# Fitting a nanobody to a helical face of Pyrin domain containing 1

A protein surface that mixes greasy and charged side chains poses a double problem: a binder has to cover the nonpolar parts without stripping water from charges that then find no partner. The site on Pyrin domain containing 1 is such a surface, largely helical, with leucine, valine and alanine lying among acidic residues and arginines.

Target sequence: IGRKREAILKVLENLTPEELKKFKMKLGTVPLREGFERIPRGALGQLDIVDLTDQLVASYYEDYAVEFVVAVLLDMGMLEEAAQLPRAAR

Starting nanobody: DVQLVESGGGLVQPGGSLRLSCAASGFTGSIYAMGWFRQAPGKEREFIGAIRWSGGITYYAVSEKGRFTISRDNSKNTLYLQMNSLRPEDTAVYYCAANLSSSGSGSADDLELYWGQGTLVTVSS

The predicted pose of the binder on its target:
């Protein structure tokens, strides 16, 4: 059940520092599903990957958080990672 | 066997346009996402853009700033790349990639990444 949170954390753990910076930037621009609100830029600040994972799950809940992280990874061209995340979340 | 077959490459003059196609076949599930990449001689493979198959939402590398458009034909399992205002620096082998689900439901359980063999685009006078 908590596998979705752990799958998100594992993907973020494997990002380089440059990729993580881009990931945080793209959280502000990748389209969101209607009914959800953007995490404010100020809340992202200097979050480490554990706190970022928790923020994503808190804001978007486990099922949509996975889907949204996949969308961000696709926007970054990280197709392999985008494919691996849903598999790991099962 | 799964196949991604790119077509539409060729020689074009600067300022010209080309449309690339990538047809996916030989899979038992559905398409999760597809994308375009390119690799110029002596350079690393570069992301161009992607489409999430369900819903058709497109994503683009910042560097492609409106010259390239990704679209799909769901009934033909085919991805397209429309390239306009081509320049000599767009010369590259263009690759299609796909995340395919083997379950048939669009579920994420059995996503695998597949690559096409590439199609050459040469932009030269």
């Amino acid at each position: 059940i908590g596998r979705k949170r752990e799958a998100i954390l594992k993907v973020l753990e494997n990002l380089t520092p440059e990729e993580l910076k881009k990931f945080k930037m793209k959280l502000g621009t990748v389209p969101l599903r209607e009914g959800f609100e953007r995490i404010p830029r100020g809340a992202l600040g200097q979050l480490d990957i554990v706190d970022l994972t928790d923020q994503l799950v808190a804001s978007y809940y486990e099922d949509y958080a996975v889907e949204f992280v996949v969308a961000v990874l696709l926007d970054m061209g990280m197709l392999e990672e985008a494919a691996q995340l849903p598999r790991a979340a099962r | 066997d799964v196949q991604l077959v790119e077509s539409g490459g060729g020689l074009v003059q600067p300022g010209g346009s080309l449309r690339l196609s990538c047809a996916a076949s030989g899979f038992t599930g559905s398409i999760y996402a597809m994308g375009w990449f390119r690799q110029a001689p002596g350079k690393e493979r570069e992301f161009i853009g992607a489409i999430r198959w369900s819903g058709g939402i497109t994503y683009y590398a910042v560097s492609e700033k409106g010259r390239f458009t990704i679209s799909r034909d769901n009934s033909k399992n085919t991805l397209y790349l429309q390239m306009n205002s081509l320049r000599p620096e767009d010369t590259a082998v263009y690759y299609c990639a796909a995340n395919l689900s083997s379950s048939g439901s669009g579920s994420a359980d059995d996503l695998e990444l597949y690559w096409g063999q590439g199609t050459l685009v040469t932009v030269s006078s």

Numbering is sequential along each chain and follows no antibody scheme. All structures and effects on binding are computed rather than measured, reflecting how a model judges the interface.

At the start, the binder's Tyr32 rests on target Val70, while binder Ala33, Arg52 and Tyr59 gather around target Leu74. Framework residues Phe37 and Phe47 reach target Leu79 and the Asp75 to Gly77 stretch, respectively. CDR3, the binder's third variable loop, meets target residues from Leu79 to Arg90. Each trial mutates the baseline, the best design so far.

## The loops facing target Ala83 and Leu74

Trial 1. Should Gly35Ile in CDR1 and Leu111Asp in CDR3 be made together, recognition of the target is predicted to deteriorate sharply. In the baseline, Gly35 grazes target Leu79, while Leu111 lies against target Ala83 and hydrogen bonds through its backbone to target Arg87. The variant cannot be placed reliably. Crowding at position 35 or a buried charge at 111 could be responsible, and neither mutation is kept.

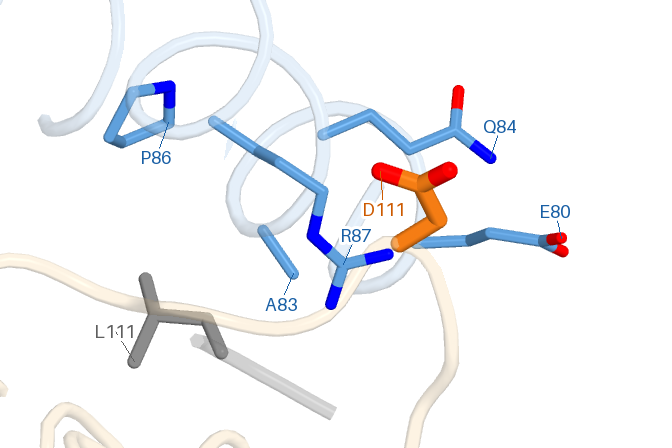
Leu111Asp overlaid on the earlier pose near target Glu80, Ala83, Gln84, Pro86 and Arg87, with the old side chain gray, the new one orange and target residues blue. Only one of the repeated predictions is pictured each time, with dashes for its possible hydrogen bonds; the text follows the consensus of the predictions, so the two can differ.

Trial 2. Predicted binding after Arg52Ile in CDR2: greatly reduced. Arg52 leans on target Leu74, and with isoleucine the model finds no convincing arrangement. Arginine has a long hydrocarbon stem, so a shorter, branched residue may lack the necessary reach. Arg52 stays.

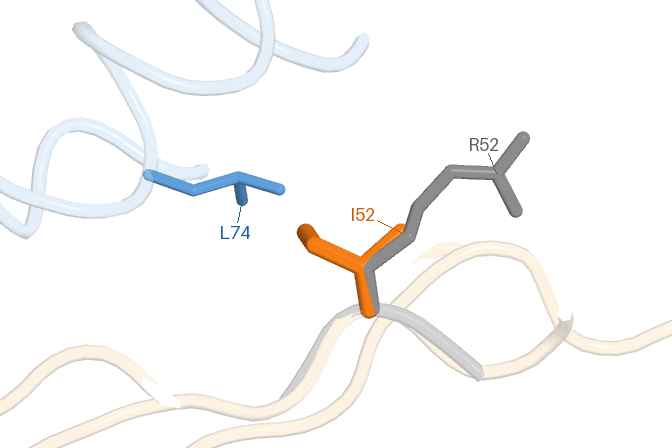
Arg52Ile overlaid on the earlier pose beside target Leu74.

## CDR3 along the target's C-terminal helix

Trial 3. For Leu111Met, modelled binding is higher. Methionine gives up leucine's contact with target Ala83 and the backbone hydrogen bond to target Arg87, which it now only brushes. Elsewhere, binder Tyr32 gains a hydrogen bond to the backbone of target Ala82, so the benefit may be indirect. Met111 enters the baseline.

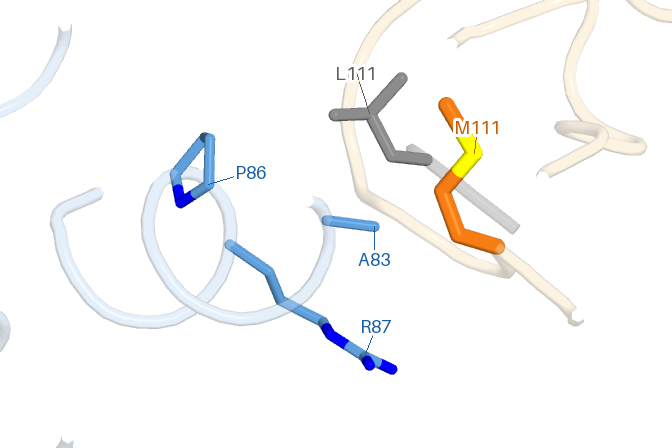
Leu111Met with target Ala83, Pro86 and Arg87.

Trial 4. Ser105Asp and Ala108Ile are tried together; binding rises markedly, per the model. Position 105 has no lasting target contact before or after. Ala108 lay against target Arg87, whereas Ile108 meets target Glu67 and Pro86.

The whole binder also shifts. Its Tyr32 leaves target Ala82 and Ala83 for Val70 and Leu74, its Ala33 gains target Leu74, and its Phe47 loses target Asp75. Better nonpolar coverage is a plausible reason, but neither mutation can be credited alone. Both carry forward.

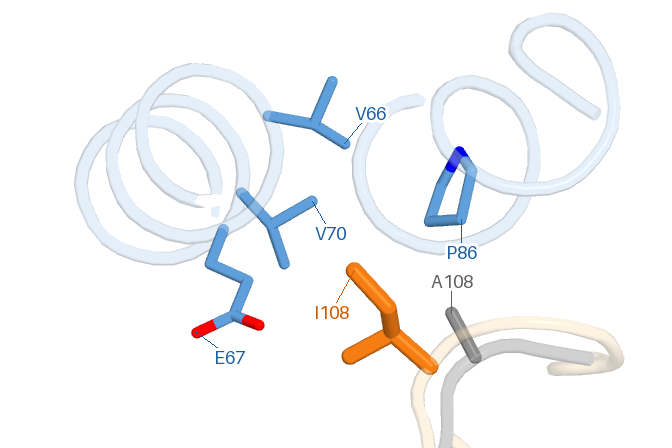
Ala108Ile near target Val66, Glu67, Val70 and Pro86, with the old binder overlaid on the new pose.

Trial 5. With Asp109Gly, the modelled complex seems about as tightly bound. Aspartate only skims target Pro86, Arg87 and Arg90, and glycine skims just Pro86. Binder Asp110 and Met111 pick up contacts with target Arg90 and Pro86, respectively. The side chain at 109 apparently contributes little here, and the baseline is unchanged.

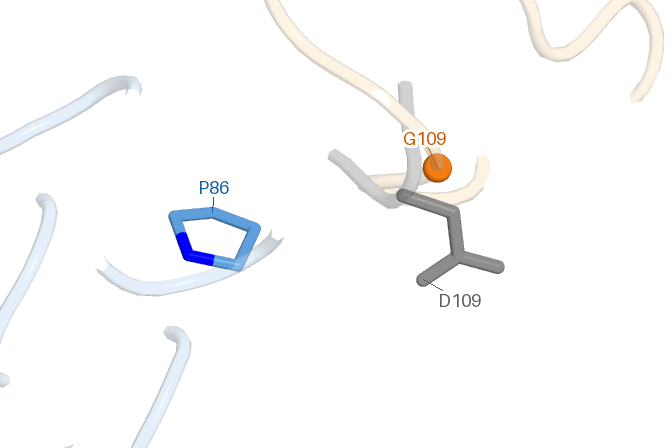
Asp109Gly beside target Pro86.

Trial 6. Should Asn99Leu be made, recognition is expected to improve. Asparagine hydrogen bonds to the backbone of target Leu79, while leucine packs against that residue instead. Binder Ala50 also gains contact with target Leu74 as binder Tyr32 loses it. A buried hydrogen bond has to repay the cost of displacing water, so a nonpolar side chain may be the better bargain here. Leu99 is adopted.

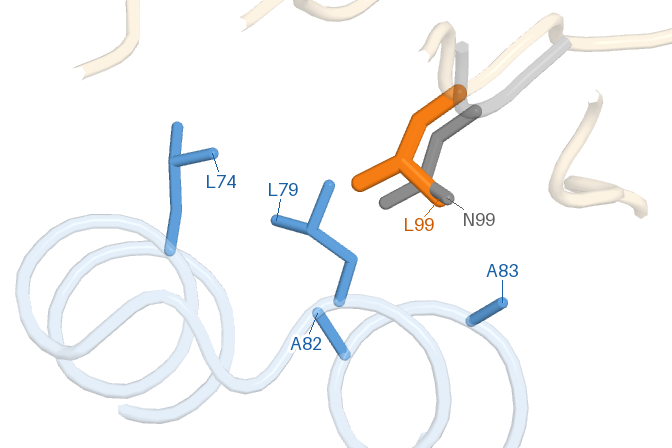
Asn99Leu among target Leu74, Leu79, Ala82 and Ala83.

## Around target Val70, Leu74 and Leu79

Trial 7. Computed binding after Tyr32Ile and Met111Ile: much reduced. Ile32 fails to keep tyrosine's contact with target Val70. By now Met111 touches target Ala83 and makes the backbone hydrogen bond to target Arg87, and Ile111 does both. Binder Ala50 and Ile57 lose target Leu74 and Pro31, respectively. The missing aromatic ring is a suspect, though branching at 111 may also matter. Both mutations are dropped.

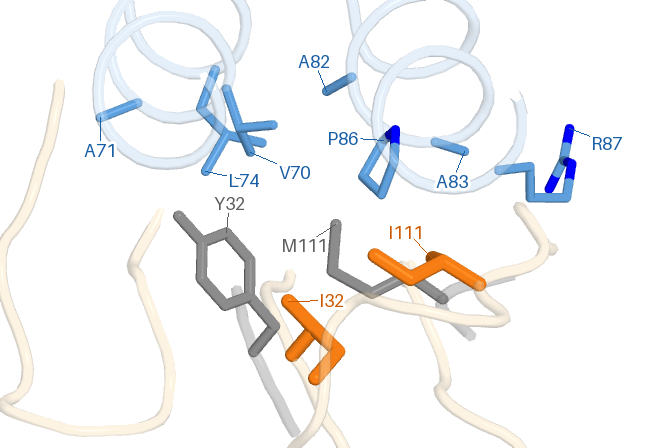
Met111Ile and Tyr32Ile with target Val70, Leu74, Ala83, Arg87 and their neighbours.

Trial 8. For Ala33Tyr, predicted binding is far lower. Either residue touches target Leu74, but with the ring present, binder Tyr32 moves from target Val70 to Leu74, and binder Ala50 and Ile57 lose their contacts. This suggests that the space suits a small side chain and that extra bulk displaces its neighbours. Ala33 remains.

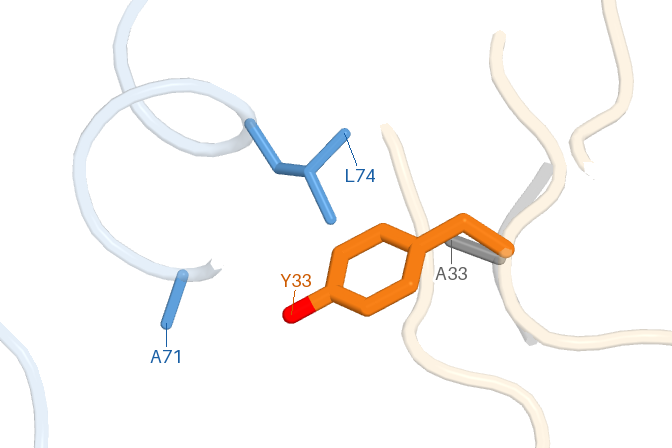
Ala33Tyr beside target Ala71 and Leu74.

Trial 9. Tyr32Ile is tried with Leu113Asn in CDR3; binding drops, per the model. Position 32 again lets go of target Val70. Leu113 spans target Leu79 and Glu80, but asparagine keeps only Leu79. Binder Leu99 gains target Leu74 as binder Ala50 loses it, and binder Met111 gains target Pro86. Both pairs containing Tyr32Ile fare worse, which implicates that mutation without isolating it. The baseline stands.

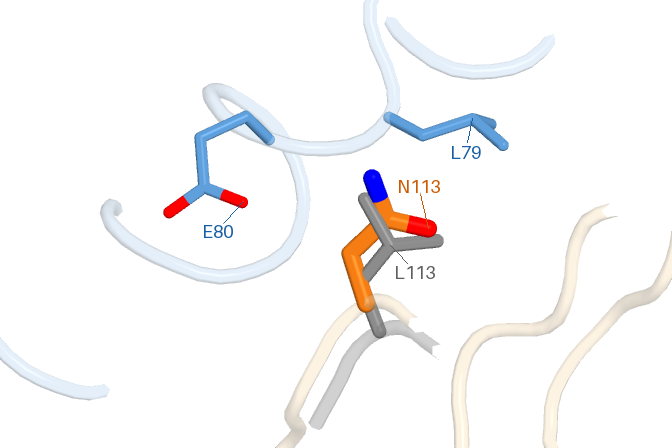
Leu113Asn with target Leu79 and Glu80.

Trial 10. With Leu99Lys, the predicted complex seems much more loosely bound. Lysine leaves target Leu79 to touch target Ala83 and form a salt bridge with target Glu80. The binder shifts, and its Ala50, Ile57 and Ile108 lose target Leu74, Pro31 and Glu67, respectively. The new ion pair apparently cannot make up for the disturbed packing, and Leu99 is retained.

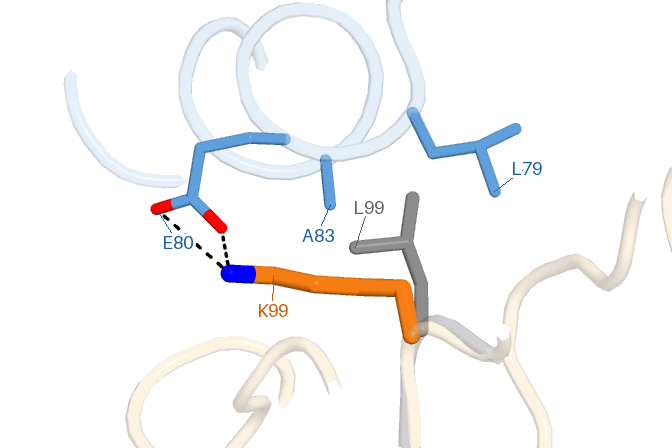
Leu99Lys near target Leu79, Glu80 and Ala83, with the old binder overlaid on the new pose.

## The surface around target Ala83

Trial 11. Should Met111Val be made, recognition is predicted to deteriorate. Valine preserves the contact with target Ala83 and the backbone hydrogen bond to target Arg87, though binder Ala50 loses target Leu74. The local contacts do not explain the decline. Valine, like isoleucine, branches next to the backbone and may constrain the loop. Met111 stays.

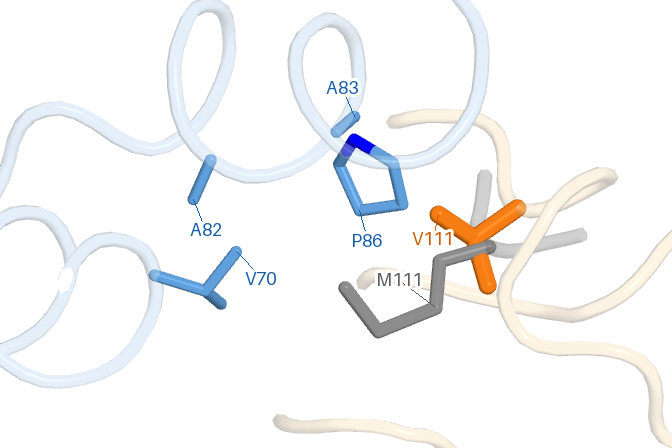
Met111Val with target Val70, Ala82, Ala83 and Pro86.

Trial 12. Modelled binding after Ala50Ile in CDR2 and Met111Phe: reduced. Each larger residue keeps its old contacts and extends them, Ile50 to target Leu79 and Phe111 to target Pro86. Yet binder Ala33, Ile57 and Leu99 lose target Leu74, Pro31 and Leu79, respectively. Bulk at either position may prop the surfaces apart. Neither mutation carries forward.

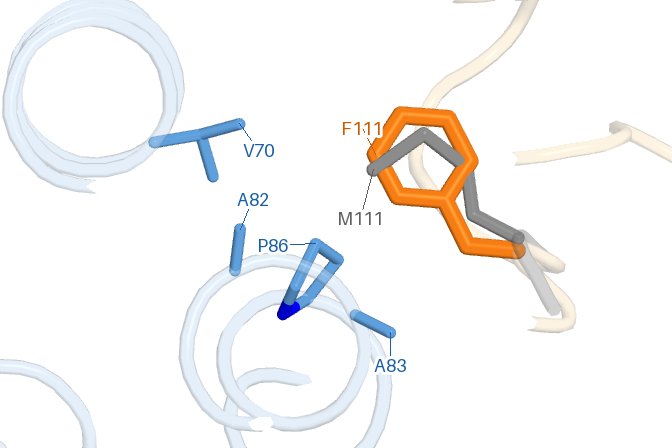
Met111Phe with target Val70, Ala82, Ala83 and Pro86.

Trial 13. For Leu99Arg with Ile108Val, expected binding is far lower. In the baseline, Leu99 covers target Leu79, and Ile108 meets target Val66, Glu67 and Pro86. The variant has no trustworthy placement to compare. The earlier lysine result makes a long, positive side chain at 99 the likelier cause, although valine may contribute. Both are discarded.

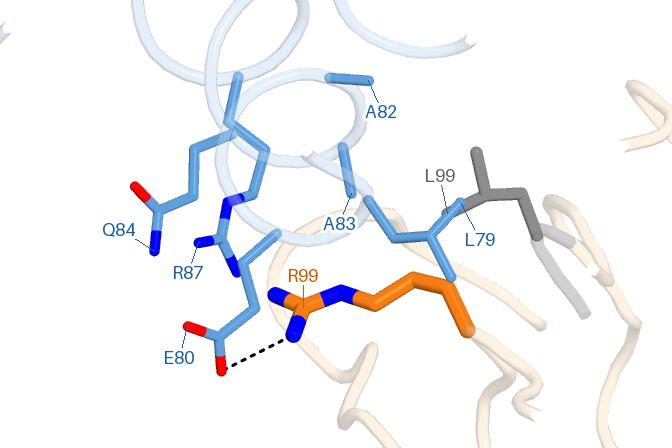
Leu99Arg with target Leu79, Glu80, Ala82, Ala83, Gln84 and Arg87.

Trial 14. Met111Leu is tried; binding holds about steady, per the model. Both residues lie against target Ala83 and make the backbone hydrogen bond to target Arg87. Methionine's advantage in trial 3 therefore seems to depend on its surroundings, which have since changed. The baseline keeps Met111.

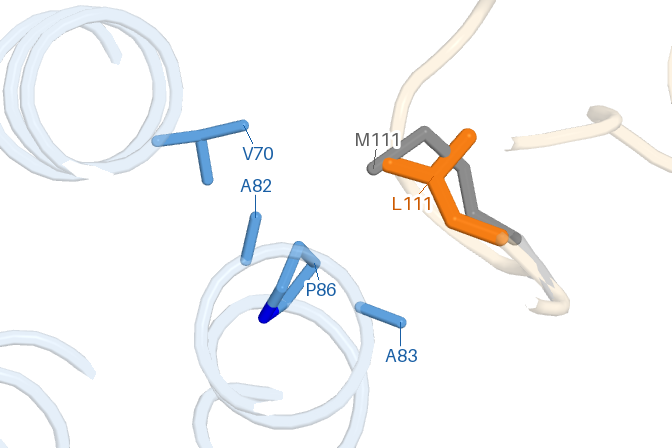
Met111Leu with target Val70, Ala82, Ala83 and Pro86.

## The charges at target Glu80 and Arg90

Trial 15. With Leu113Arg, the computed complex seems about as tightly bound. Arginine preserves leucine's packing against target Leu79 and Glu80 and adds a salt bridge to Glu80, while binder Ile57 loses target Pro31. Its stem probably stands in for leucine, with the charge bringing no net gain. Leu113 remains.

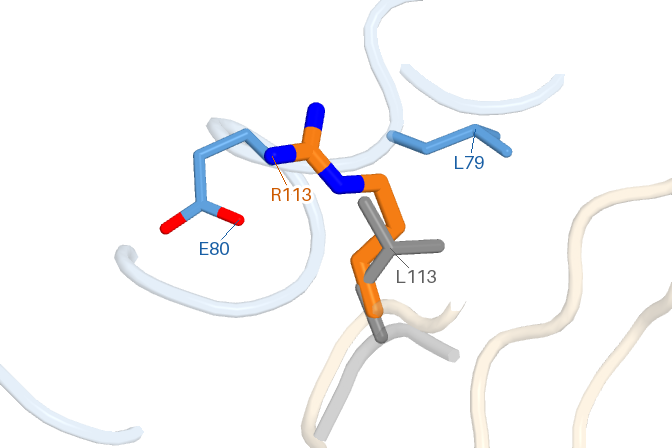
Leu113Arg beside target Leu79 and Glu80.

Trial 16. Should Ile108Ala and Asp109Ser be made, recognition is predicted to continue essentially unaltered. Alanine keeps target Pro86 but gives up target Val66 and Glu67. Serine settles against target Arg90, which aspartate only grazed, and binder Ala50 loses target Leu74. Either serine compensates, or Ile108 matters less than trial 4 might suggest. The baseline is unchanged.

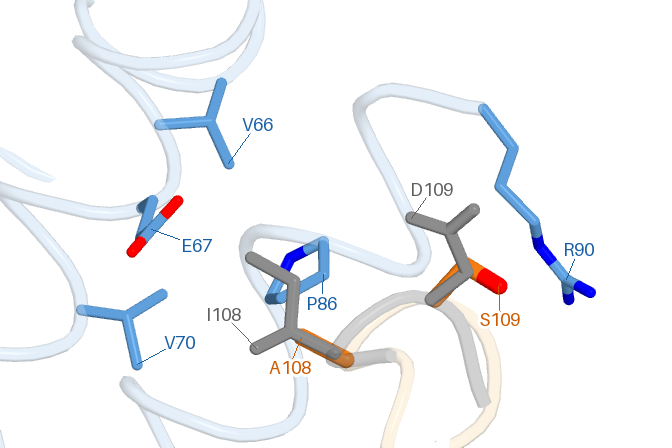
Ile108Ala and Asp109Ser with target Val66, Glu67, Val70, Pro86 and Arg90.

## The interface as a whole

The best design is the baseline reached in trial 6, carrying Asn99Leu, Ser105Asp, Ala108Ile and Leu111Met. Its interface is modelled with confidence, and its predicted binding is far better than that of the starting nanobody.

Final sequence: DVQLVESGGGLVQPGGSLRLSCAASGFTGSIYAMGWFRQAPGKEREFIGAIRWSGGITYYAVSEKGRFTISRDNSKNTLYLQMNSLRPEDTAVYYCAALLSSSGDGSIDDMELYWGQGTLVTVSS

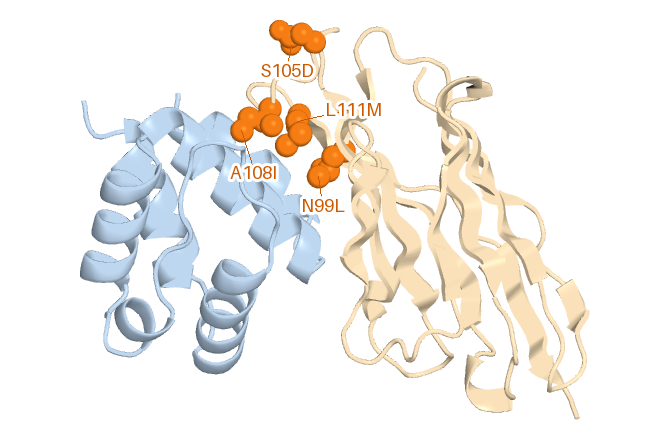
The final complex, with the target pale blue, the binder pale orange and side chains that differ from the start as orange spheres.

The predictions favor a close-fitting nonpolar cover over target Val70, Leu74 and Leu79. Binder Tyr32 covers the first, binder Ala33, Ala50 and Tyr59 surround the second, and binder Phe37, Leu99 and Leu113 meet the third. Binder Phe47 on target Met76 and Gly77, binder Ile57 on target Pro31, and a salt bridge from binder Asp110 to target Arg90 extend the footprint, although no trial mutates them.

Single mutations in the binder support leucine at 99, a small residue at 33, methionine or leucine at 111 against target Ala83, and leucine or arginine at 113. They also favor arginine over isoleucine at 52, even though it is not among the final contacts. Paired mutations suggest keeping Tyr32, and Asp105 together with Ile108, while position 109 appears tolerant.

The predictions disfavor a positive charge at 99, a bulky ring at 33 and valine at 111, as well as enlarging 50 and 111 together or combining Ile35 with Asp111. Neither new salt bridge to target Glu80 improves predicted binding, so packing that leaves neighbouring contacts intact looks like the better investment on this surface.